Designing a minibinder against a bacterial thiol-disulfide oxidoreductase

The target is a bacterial thiol-disulfide oxidoreductase: MKPLLLFDGYCLLCQASVHFILKYERDDSLQFAPLHAEISQKILSEHGLDSNYVDSLVFYNGKECLVKSDAALMAASYLKLPWSILKFLSVLPKFLRDPVYDWIAKNRYRWFGKDTSCLLPTPELENRFHQD

The starting binder, and first template: SKKFKKRILREMKRTTKDISKLIKKIKKLKKGKGPKKRLLLLLQLIIFLSFVFMFIMMLEDDIDDEEDKKKLEKIKKKAEKQFKMMKKLMKQ

Here is the predicted structure of the unmutated complex.
């Protein structure tokens, strides 16, 4: 199955990040779904994740869910060079990188804004997005 | 979309103003105030600049409007100056 990135569709930082991935991705293997979409909620429920993770990025590979900084770094591994080098930040232990991730996630709306509408793909990209 | 790109430019301009405020705060703390607070402000500065550069790269070559291109270039020049200042503050 193609890898699926679950993201906060109302967060301007997250919308910009998805656009960055789409611009600098190595290939079109990544799929996207907003966290509020039915498919995303079903995946989260099946893996024992709850509403507390709705504030966090999730990377789903068909078997397991990666969360927080793990999800972000896995998503970065799908980018062209030099951006895919960011995956090597995984050498840092989780107790160092997840608090930084959590701090950004906690403040994402205050720092960068919230959109009243969820990110919508262009017609050319509809097959990359799972929106319900 | 064009509306989304204009929204990002507005937020980038606001963020560069916040970065300038952070730099001023960090300079004041150099005079002997708490090292933990200074480290936290430096980390916030790194985060804000990182996202400003991400926004620049996302928009680069995707803006058709000439006024918006000028706004992006102005933001880029300001961010580059702020990045140099951040490096200087980190060595202290």
């Amino acid at each position: 199955m193609k890898p699926l990135l679950l993201f906060d569709g109302y967060c301007l930082l997250c919308q910009a990040s998805v656009h960055f991935i789409l611009k600098y991705e190595r290939d079109d293997s990544l799929q996207f779904a907003p966290l509020h979409a039915e498919i995303s909620q079903k995946i989260l429920s099946e893996h024992g994740l709850d509403s507390n993770y709705v504030d966090s990025l999730v990377f789903y590979n068909g078997k397991e869910c990666l969360v927080k900084s793990d999800a972000a770094l896995m998503a970065a591994s799908y980018l062209k060079l030099p951006w895919s080098i960011l995956k090597f930040l995984s050498v840092l232990p989780k107790f160092l990188r997840d608090p930084v991730y959590d701090w950004i996630a906690k403040n994402r709306y205050r720092w960068f804004g919230k959109d009243t509408s969820c990110l919508l793909p262009t017609p050319e990209l509809e097959n990359r997005f799972h929106q319900d | 979309s064009k509306k989304f790109k204009k929204r990002i430019l507005r937020e980038m301009k606001r963020t560069t103003k916040d970065i300038s405020k952070l730099i001023k705060k960090i300079k004041k703390l150099k005079k002997g105030k708490g090292p933990k607070k200074r480290l936290l402000l430096l980390l916030q500065l790194i985060i804000f600049l990182s996202f400003v550069f991400m926004f620049i790269m996302m928009l680069e070559d995707d803006i058709d409007d000439e006024e918006d291109k000028k706004k992006l270039e102005k933001i880029k020049k300001k961010a580059e100056k702020q990045f140099k200042m951040m490096k200087k503050l980190m060595k202290q």

All structures and outcomes here are computed predictions, and none has been tested in the laboratory.

1. What does L43P/I47N do in the binder's second helix, where L43 rests on target W103 and I47 on W103 and I104? Predicted binding is far weaker, and the variant cannot be placed reliably. Proline probably disrupts the helix, while polar asparagine is a poor partner for these hydrophobic residues.

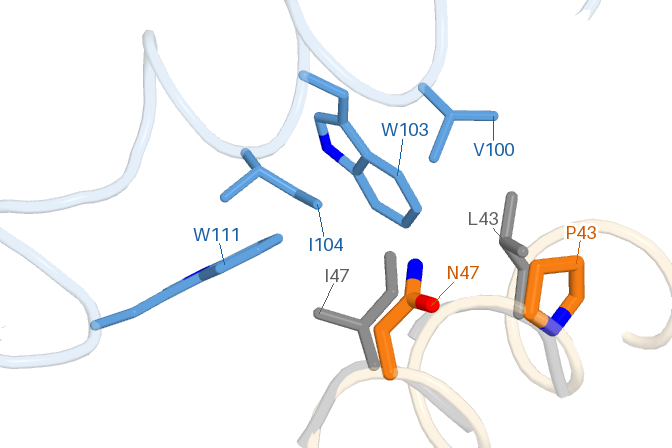
L43P/I47N laid onto the template's pose near target W103 and I104, with old side chains gray, new ones orange and target residues blue. In every panel, a dashed line is a polar contact in that particular model; some don't hold up in repeat predictions, and the text doesn't count them.

2. Binder F51 touches target L13, I104 and F112, and binder F55 touches L13, A16 and F112, so what follows from F51P/F55M? The variant greatly underperforms in silico, with no dependable binding geometry. Losing both rings and putting proline inside a helix could each contribute.

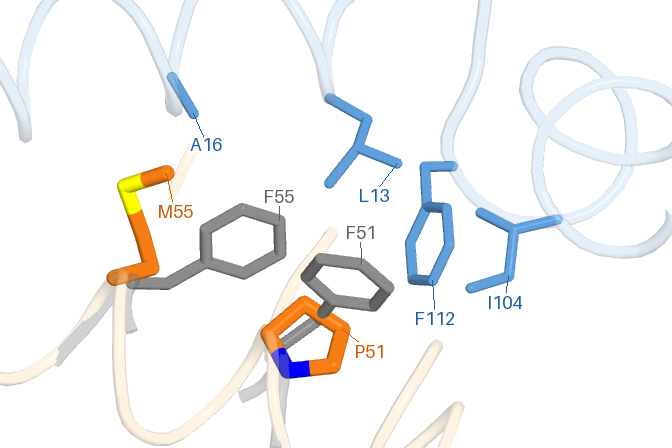
F51P/F55M on the template's pose, with target L13, A16, I104 and F112.

3. How does F48V/D62N fare, given that F48 lies against target W111 and F112 and D62 forms a salt bridge with target K23? Much weaker binding is predicted, and the binder's placement is uncertain. Valine may be too short to reach the aromatic pair, and asparagine lacks the charge for a salt bridge.

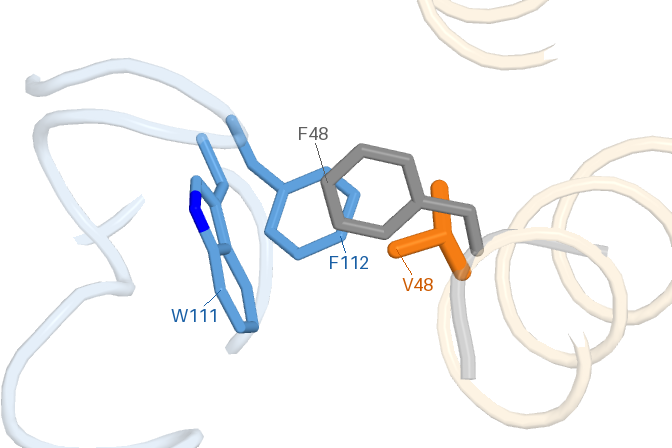
F48V on the template's pose, beside target W111 and F112.

4. What about F4N/Q44F, where F4 in the first helix covers target L12, Q15, A16 and H19, and Q44 meets target W103? It underperforms by a wide margin in silico, leaving no trustworthy contacts to inspect. Removing the broad nonpolar face of F4 is a plausible cause, though the bulk added at 44 may also matter.

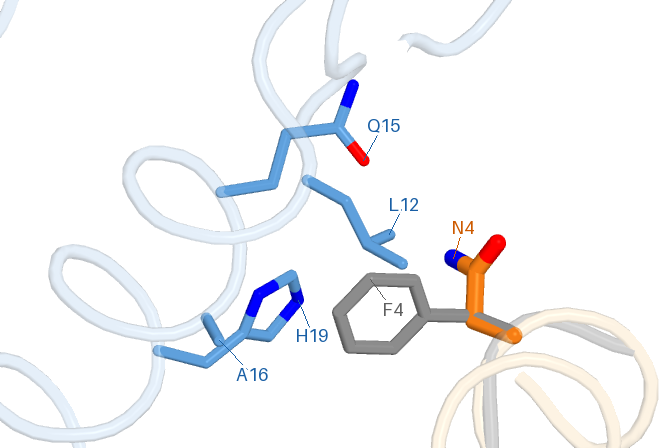
F4N on the template's pose, among target L12, Q15, A16 and H19.

5. What happens when L43N/D62N alters the leucine on target W103 and the aspartate paired with target K23? Predicted binding weakens sharply, and no clear arrangement emerges. The variant presumably gives up both a hydrophobic contact and a charge pair.

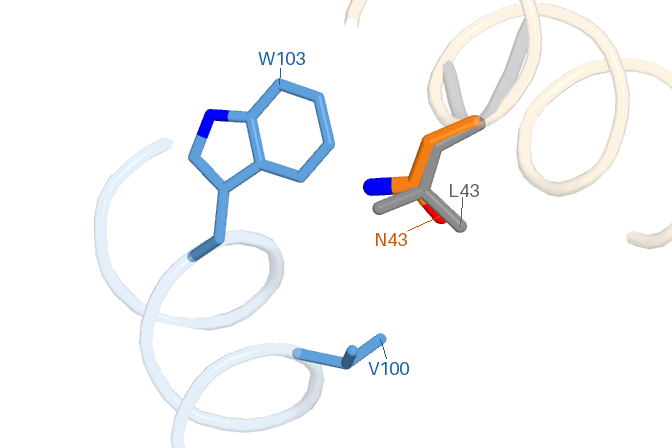
L43N on the template's pose, near target V100 and W103.

6. Binder T15 only grazes target W111 and F112, while M54 sits on target A16 and F20; what does T15V/M54W bring? Predicted binding is weaker. V15 now meets F112 and W54 adds target S17, but binder F55 leaves target L13 and binder M57 loses its backbone hydrogen bonds to target K23 and Y24. The large indole may push its neighbors out of position.

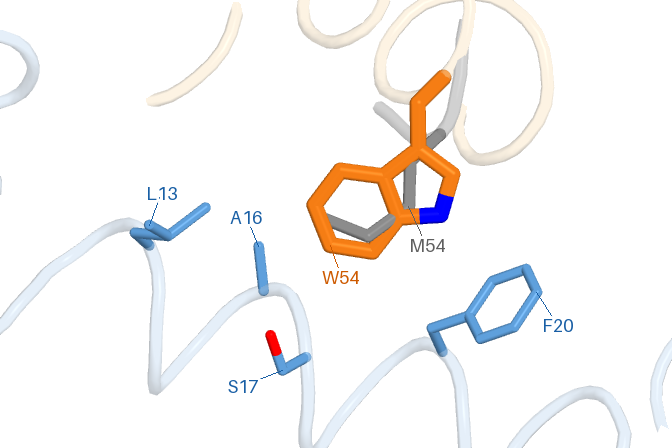
M54W with target L13, A16, S17 and F20.

7. What is the effect of F55M/E60D, with F55 on target L13, A16 and F112, and the backbone of loop residue E60 hydrogen-bonded to target K23? The variant falls far behind in silico and has no reliable placement. Since aspartate keeps the charge and backbone at 60, the missing ring at 55 seems the likelier cause, though neither replacement is tried alone.

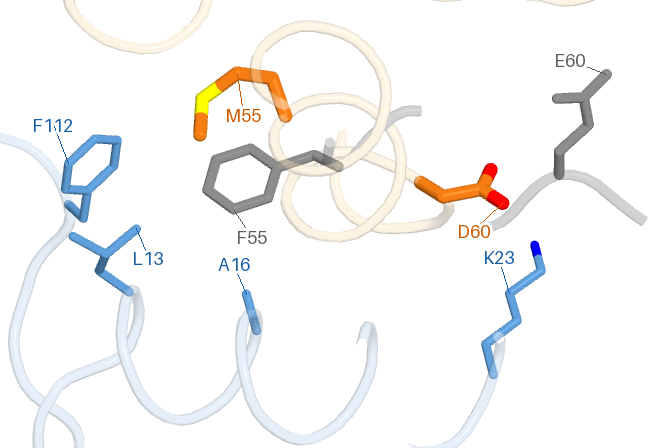
F55M/E60D with target L13, A16, K23 and F112.

8. Binder R14 hydrogen-bonds to the backbone of target W111, and M58 touches target A16, H19 and F20 while its backbone bonds to K23; how does R14G/M58Y compare? It underperforms in silico. G14 makes no lasting contact, Y58 keeps only H19 and K23, and binder M54, F55 and M57 lose some packing. Glycine may loosen the helix, and tyrosine may fit poorly beside F20.

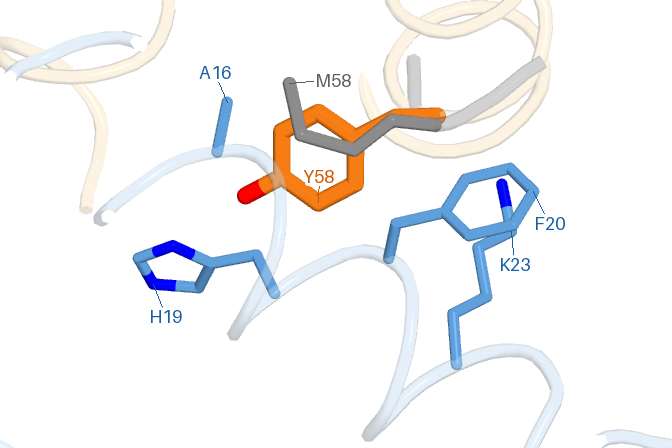
M58Y with target A16, H19, F20 and K23.

9. What comes of E11I/V52I, when E11 leans on target L12 and V52 has no stable contact with the target? Predicted binding is stronger, and this variant becomes the template. I11 keeps L12 and reaches target F112, although binder I8 slips off L12. Removing a charge from this hydrophobic patch may help, and I52, still without a steady contact, could act within the binder.

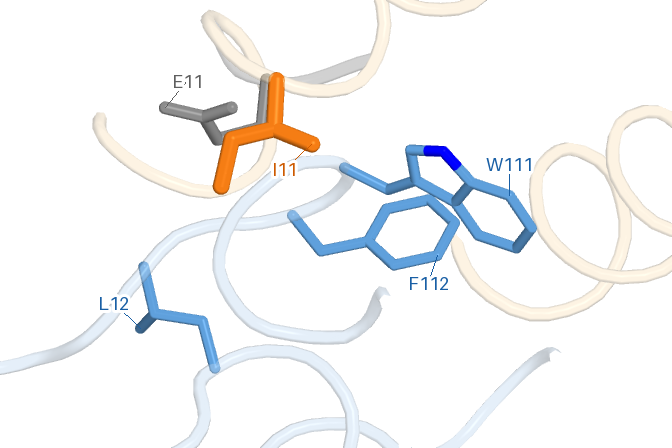
E11I with target L12, W111 and F112.

10. How does F48H/M57E do, where F48 meets target W111 and F112, and M57 lies on target F20, Y24 and W83 with backbone bonds to K23 and Y24? Computed binding weakens. H48 keeps only W111, E57 trades packing on Y24 for a side-chain hydrogen bond, and binder D62 loses its salt bridge. These aromatic surfaces probably prefer nonpolar partners.

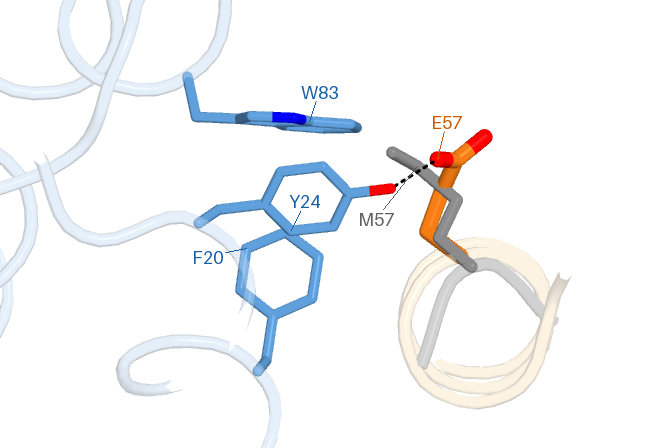
M57E with target F20, Y24 and W83.

11. With F51 spanning target L13, I104 and F112, and M54 now on target A16, S17 and F20, what does F51L/M54F change? The variant underperforms the template in silico. F54 retains methionine's partners, but L51 reaches only F112, and binder L43, F48 and M57 lose some packing. Leucine seems too small to fill the space at 51.

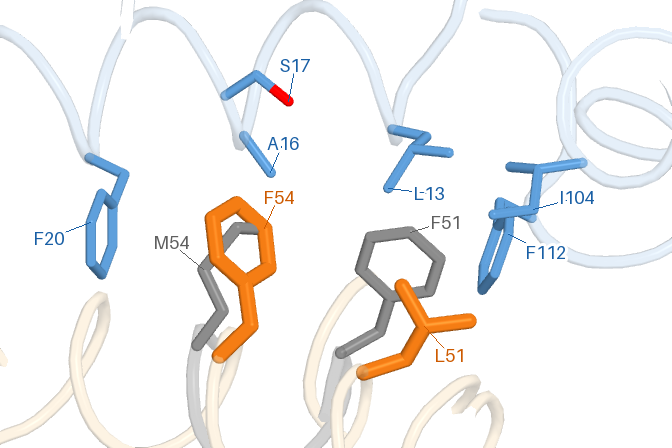
F51L/M54F with target L13, A16, S17, F20, I104 and F112.

12. And L43V/F51L, which pairs that replacement of F51 with a change to the leucine on target W103? Weaker binding is predicted here too. V43 falls out of steady contact, L51 again holds only target F112, and binder F48 again leaves F112. The repeated pattern suggests that the ring at 51 also supports nearby packing.

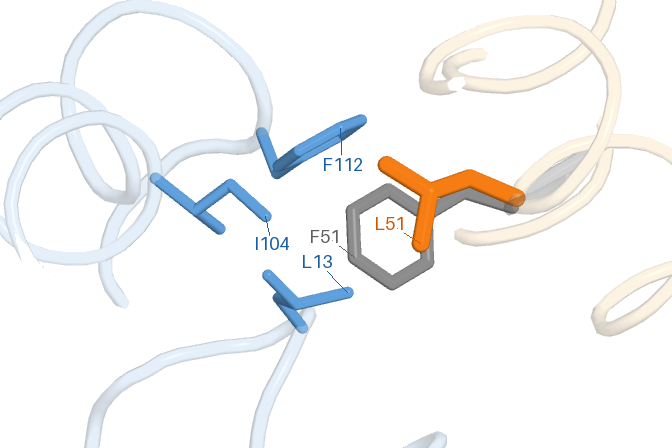
F51L with target L13, I104 and F112.

13. Binder K3 has no persistent target contact, and E60 bonds to target K23 through its backbone; where does K3R/E60K lead? It outperforms the template in silico and takes its place. R3 is still unengaged, K60 keeps the backbone bond, and binder M57 comes off target F20. These contacts do not explain the gain.

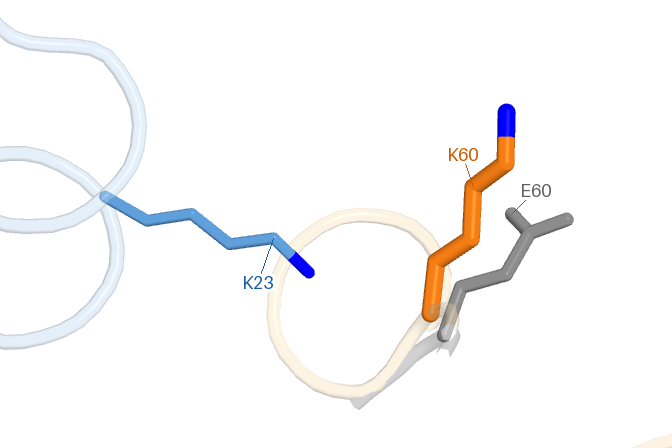
E60K beside target K23.

14. What results from F4Y/M58F, with F4 against target L12, Q15, A16 and H19, and M58 against A16, H19, F20 and K23? Predicted binding is much weaker. Y4 hydrogen-bonds to the backbone of A16 but stops packing on it and on L12, while F58 loses A16 and F20. The hydroxyl may displace the ring at 4, and phenylalanine at 58 appears to fit as poorly as tyrosine.

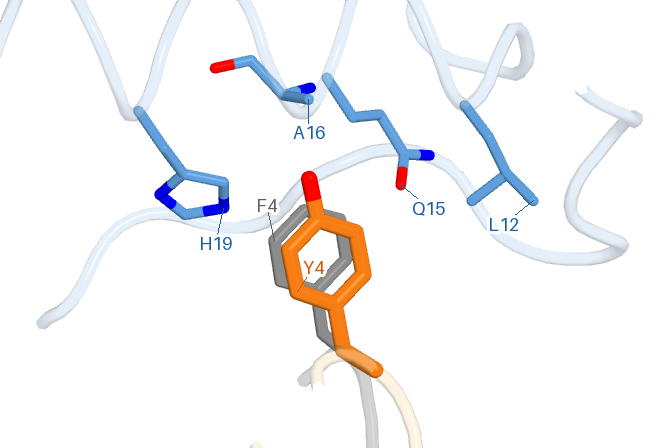
F4Y with target L12, Q15, A16 and H19.

15. What if F51R/M58H replaces both the ring on target L13, I104 and F112 and the methionine on target A16, H19 and F20? The variant underperforms heavily in silico, and its position on the target is unresolved. Burying arginine's charge among hydrophobic residues is probably costly, and histidine may add to the mismatch.

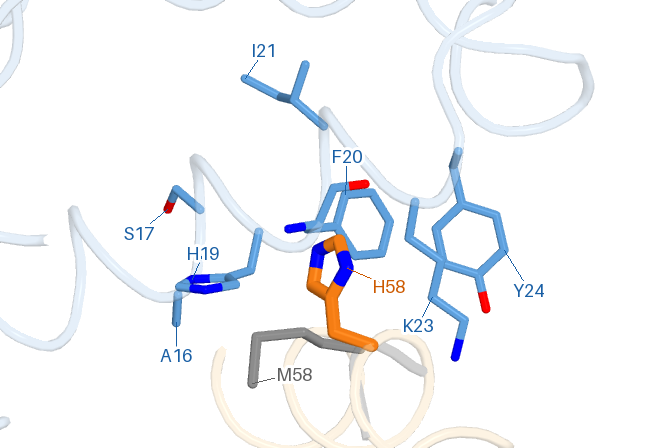
M58H on the template's pose, near target A16, H19, F20 and K23.

16. Binder I8 now just brushes target L12 and A16, and M54 covers A16, S17 and F20; how does I8L/M54Y turn out? Modelled binding is weaker. L8 settles on L12 and Y54 hydrogen-bonds to S17, but Y54 leaves A16 and binder F48 leaves target F112. A rigid ring may suit position 54 less well than flexible methionine.

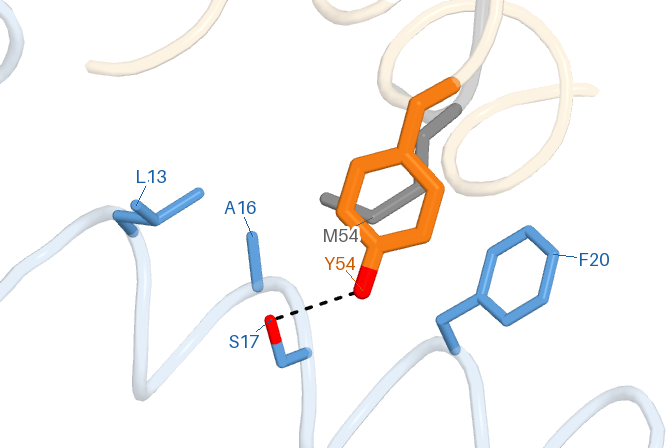
M54Y with target L13, A16, S17 and F20.

17. What does I11Q/M58V do, given I11 on target L12 and F112, and M58 on target A16, H19 and F20 with a backbone bond to K23? Stronger binding is predicted, making this the template. Q11 keeps both partners and adds a hydrogen bond to the backbone of target W111. V58 retains only F20 and K23, while binder I8 regains L12 and binder M57 swaps target W83 for F20. The new bond, a closer fit around the smaller valine, or both could be responsible.

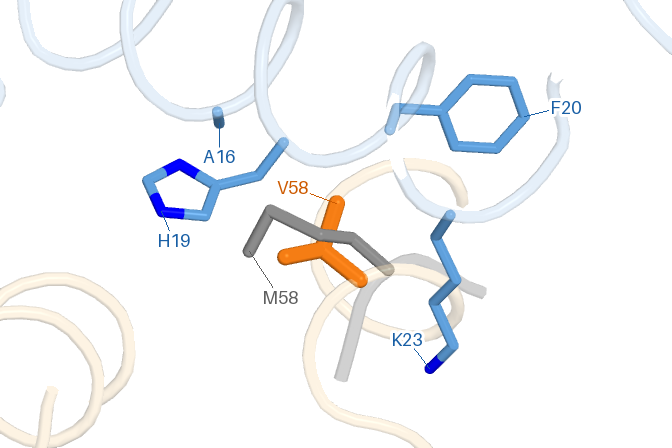
M58V with target A16, H19, F20 and K23.

18. How does F4I/D62N perform, replacing the ring on target L12, Q15, A16 and H19 and the charge paired with target K23? In silico it underperforms severely. Neither new residue holds a steady contact, and binder R7 and I8 both leave L12. F4 and D62 may help hold this end of the binder in place.

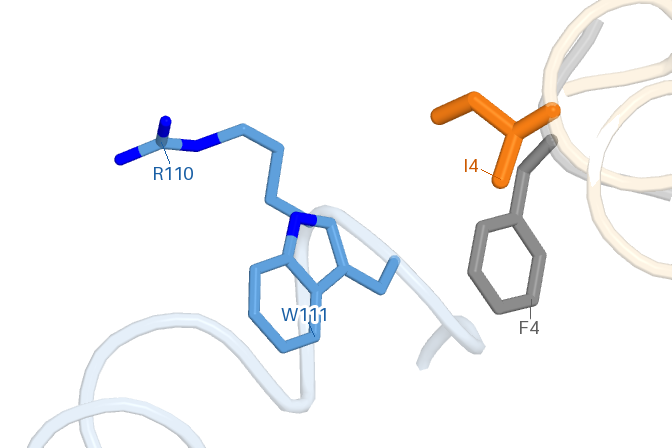
F4I with the old binder laid onto the new pose, near target R110 and W111.

The best design overall is variant 17, which carries K3R/E11Q/V52I/M58V/E60K and far outperforms the starting binder in silico, with a confidently predicted interface: SKRFKKRILRQMKRTTKDISKLIKKIKKLKKGKGPKKRLLLLLQLIIFLSFIFMFIMVLKDDIDDEEDKKKLEKIKKKAEKQFKMMKKLMKQ

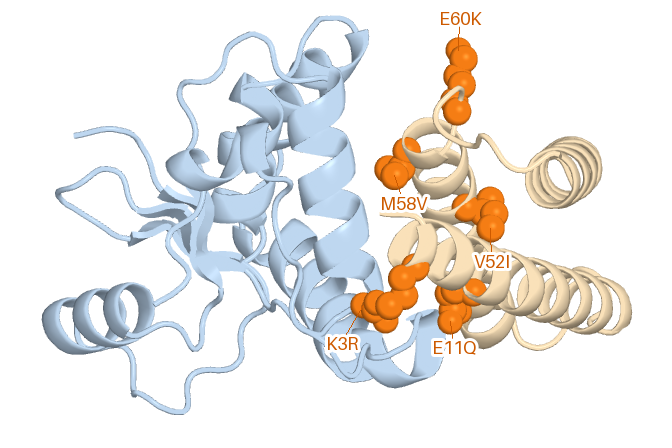
The final complex, with the target pale blue, the binder pale orange and side chains that differ from the start as orange spheres.

What does this target want from a binder? Because replacements always come in pairs, preferences at single positions are inferences. The predictions favor a largely hydrophobic face on the second helix: L43 and I47 on target W103, and phenylalanines at 48, 51 and 55 around target F112 and its neighbors L13, I104 and W111. Farther along, they favor nonaromatic, nonpolar side chains against target F20, with methionine at 54 and 57 and valine at 58.

On the first helix, they favor phenylalanine at 4 across target L12, Q15, A16 and H19, and an uncharged residue at 11, where glutamine can both pack and bond to the backbone of W111. Target K23 takes backbone hydrogen bonds from binder positions 57, 58 and 60 and a salt bridge from D62. In the final model, binder R3 also pairs with target D115.

The predictions disfavor proline in the second helix, smaller or polar residues in its hydrophobic cluster from 43 to 55, aromatic rings at 54 or 58, and the loss of F4 or of the charge at 62. An added contact is no assurance of stronger predicted binding when packing is lost elsewhere.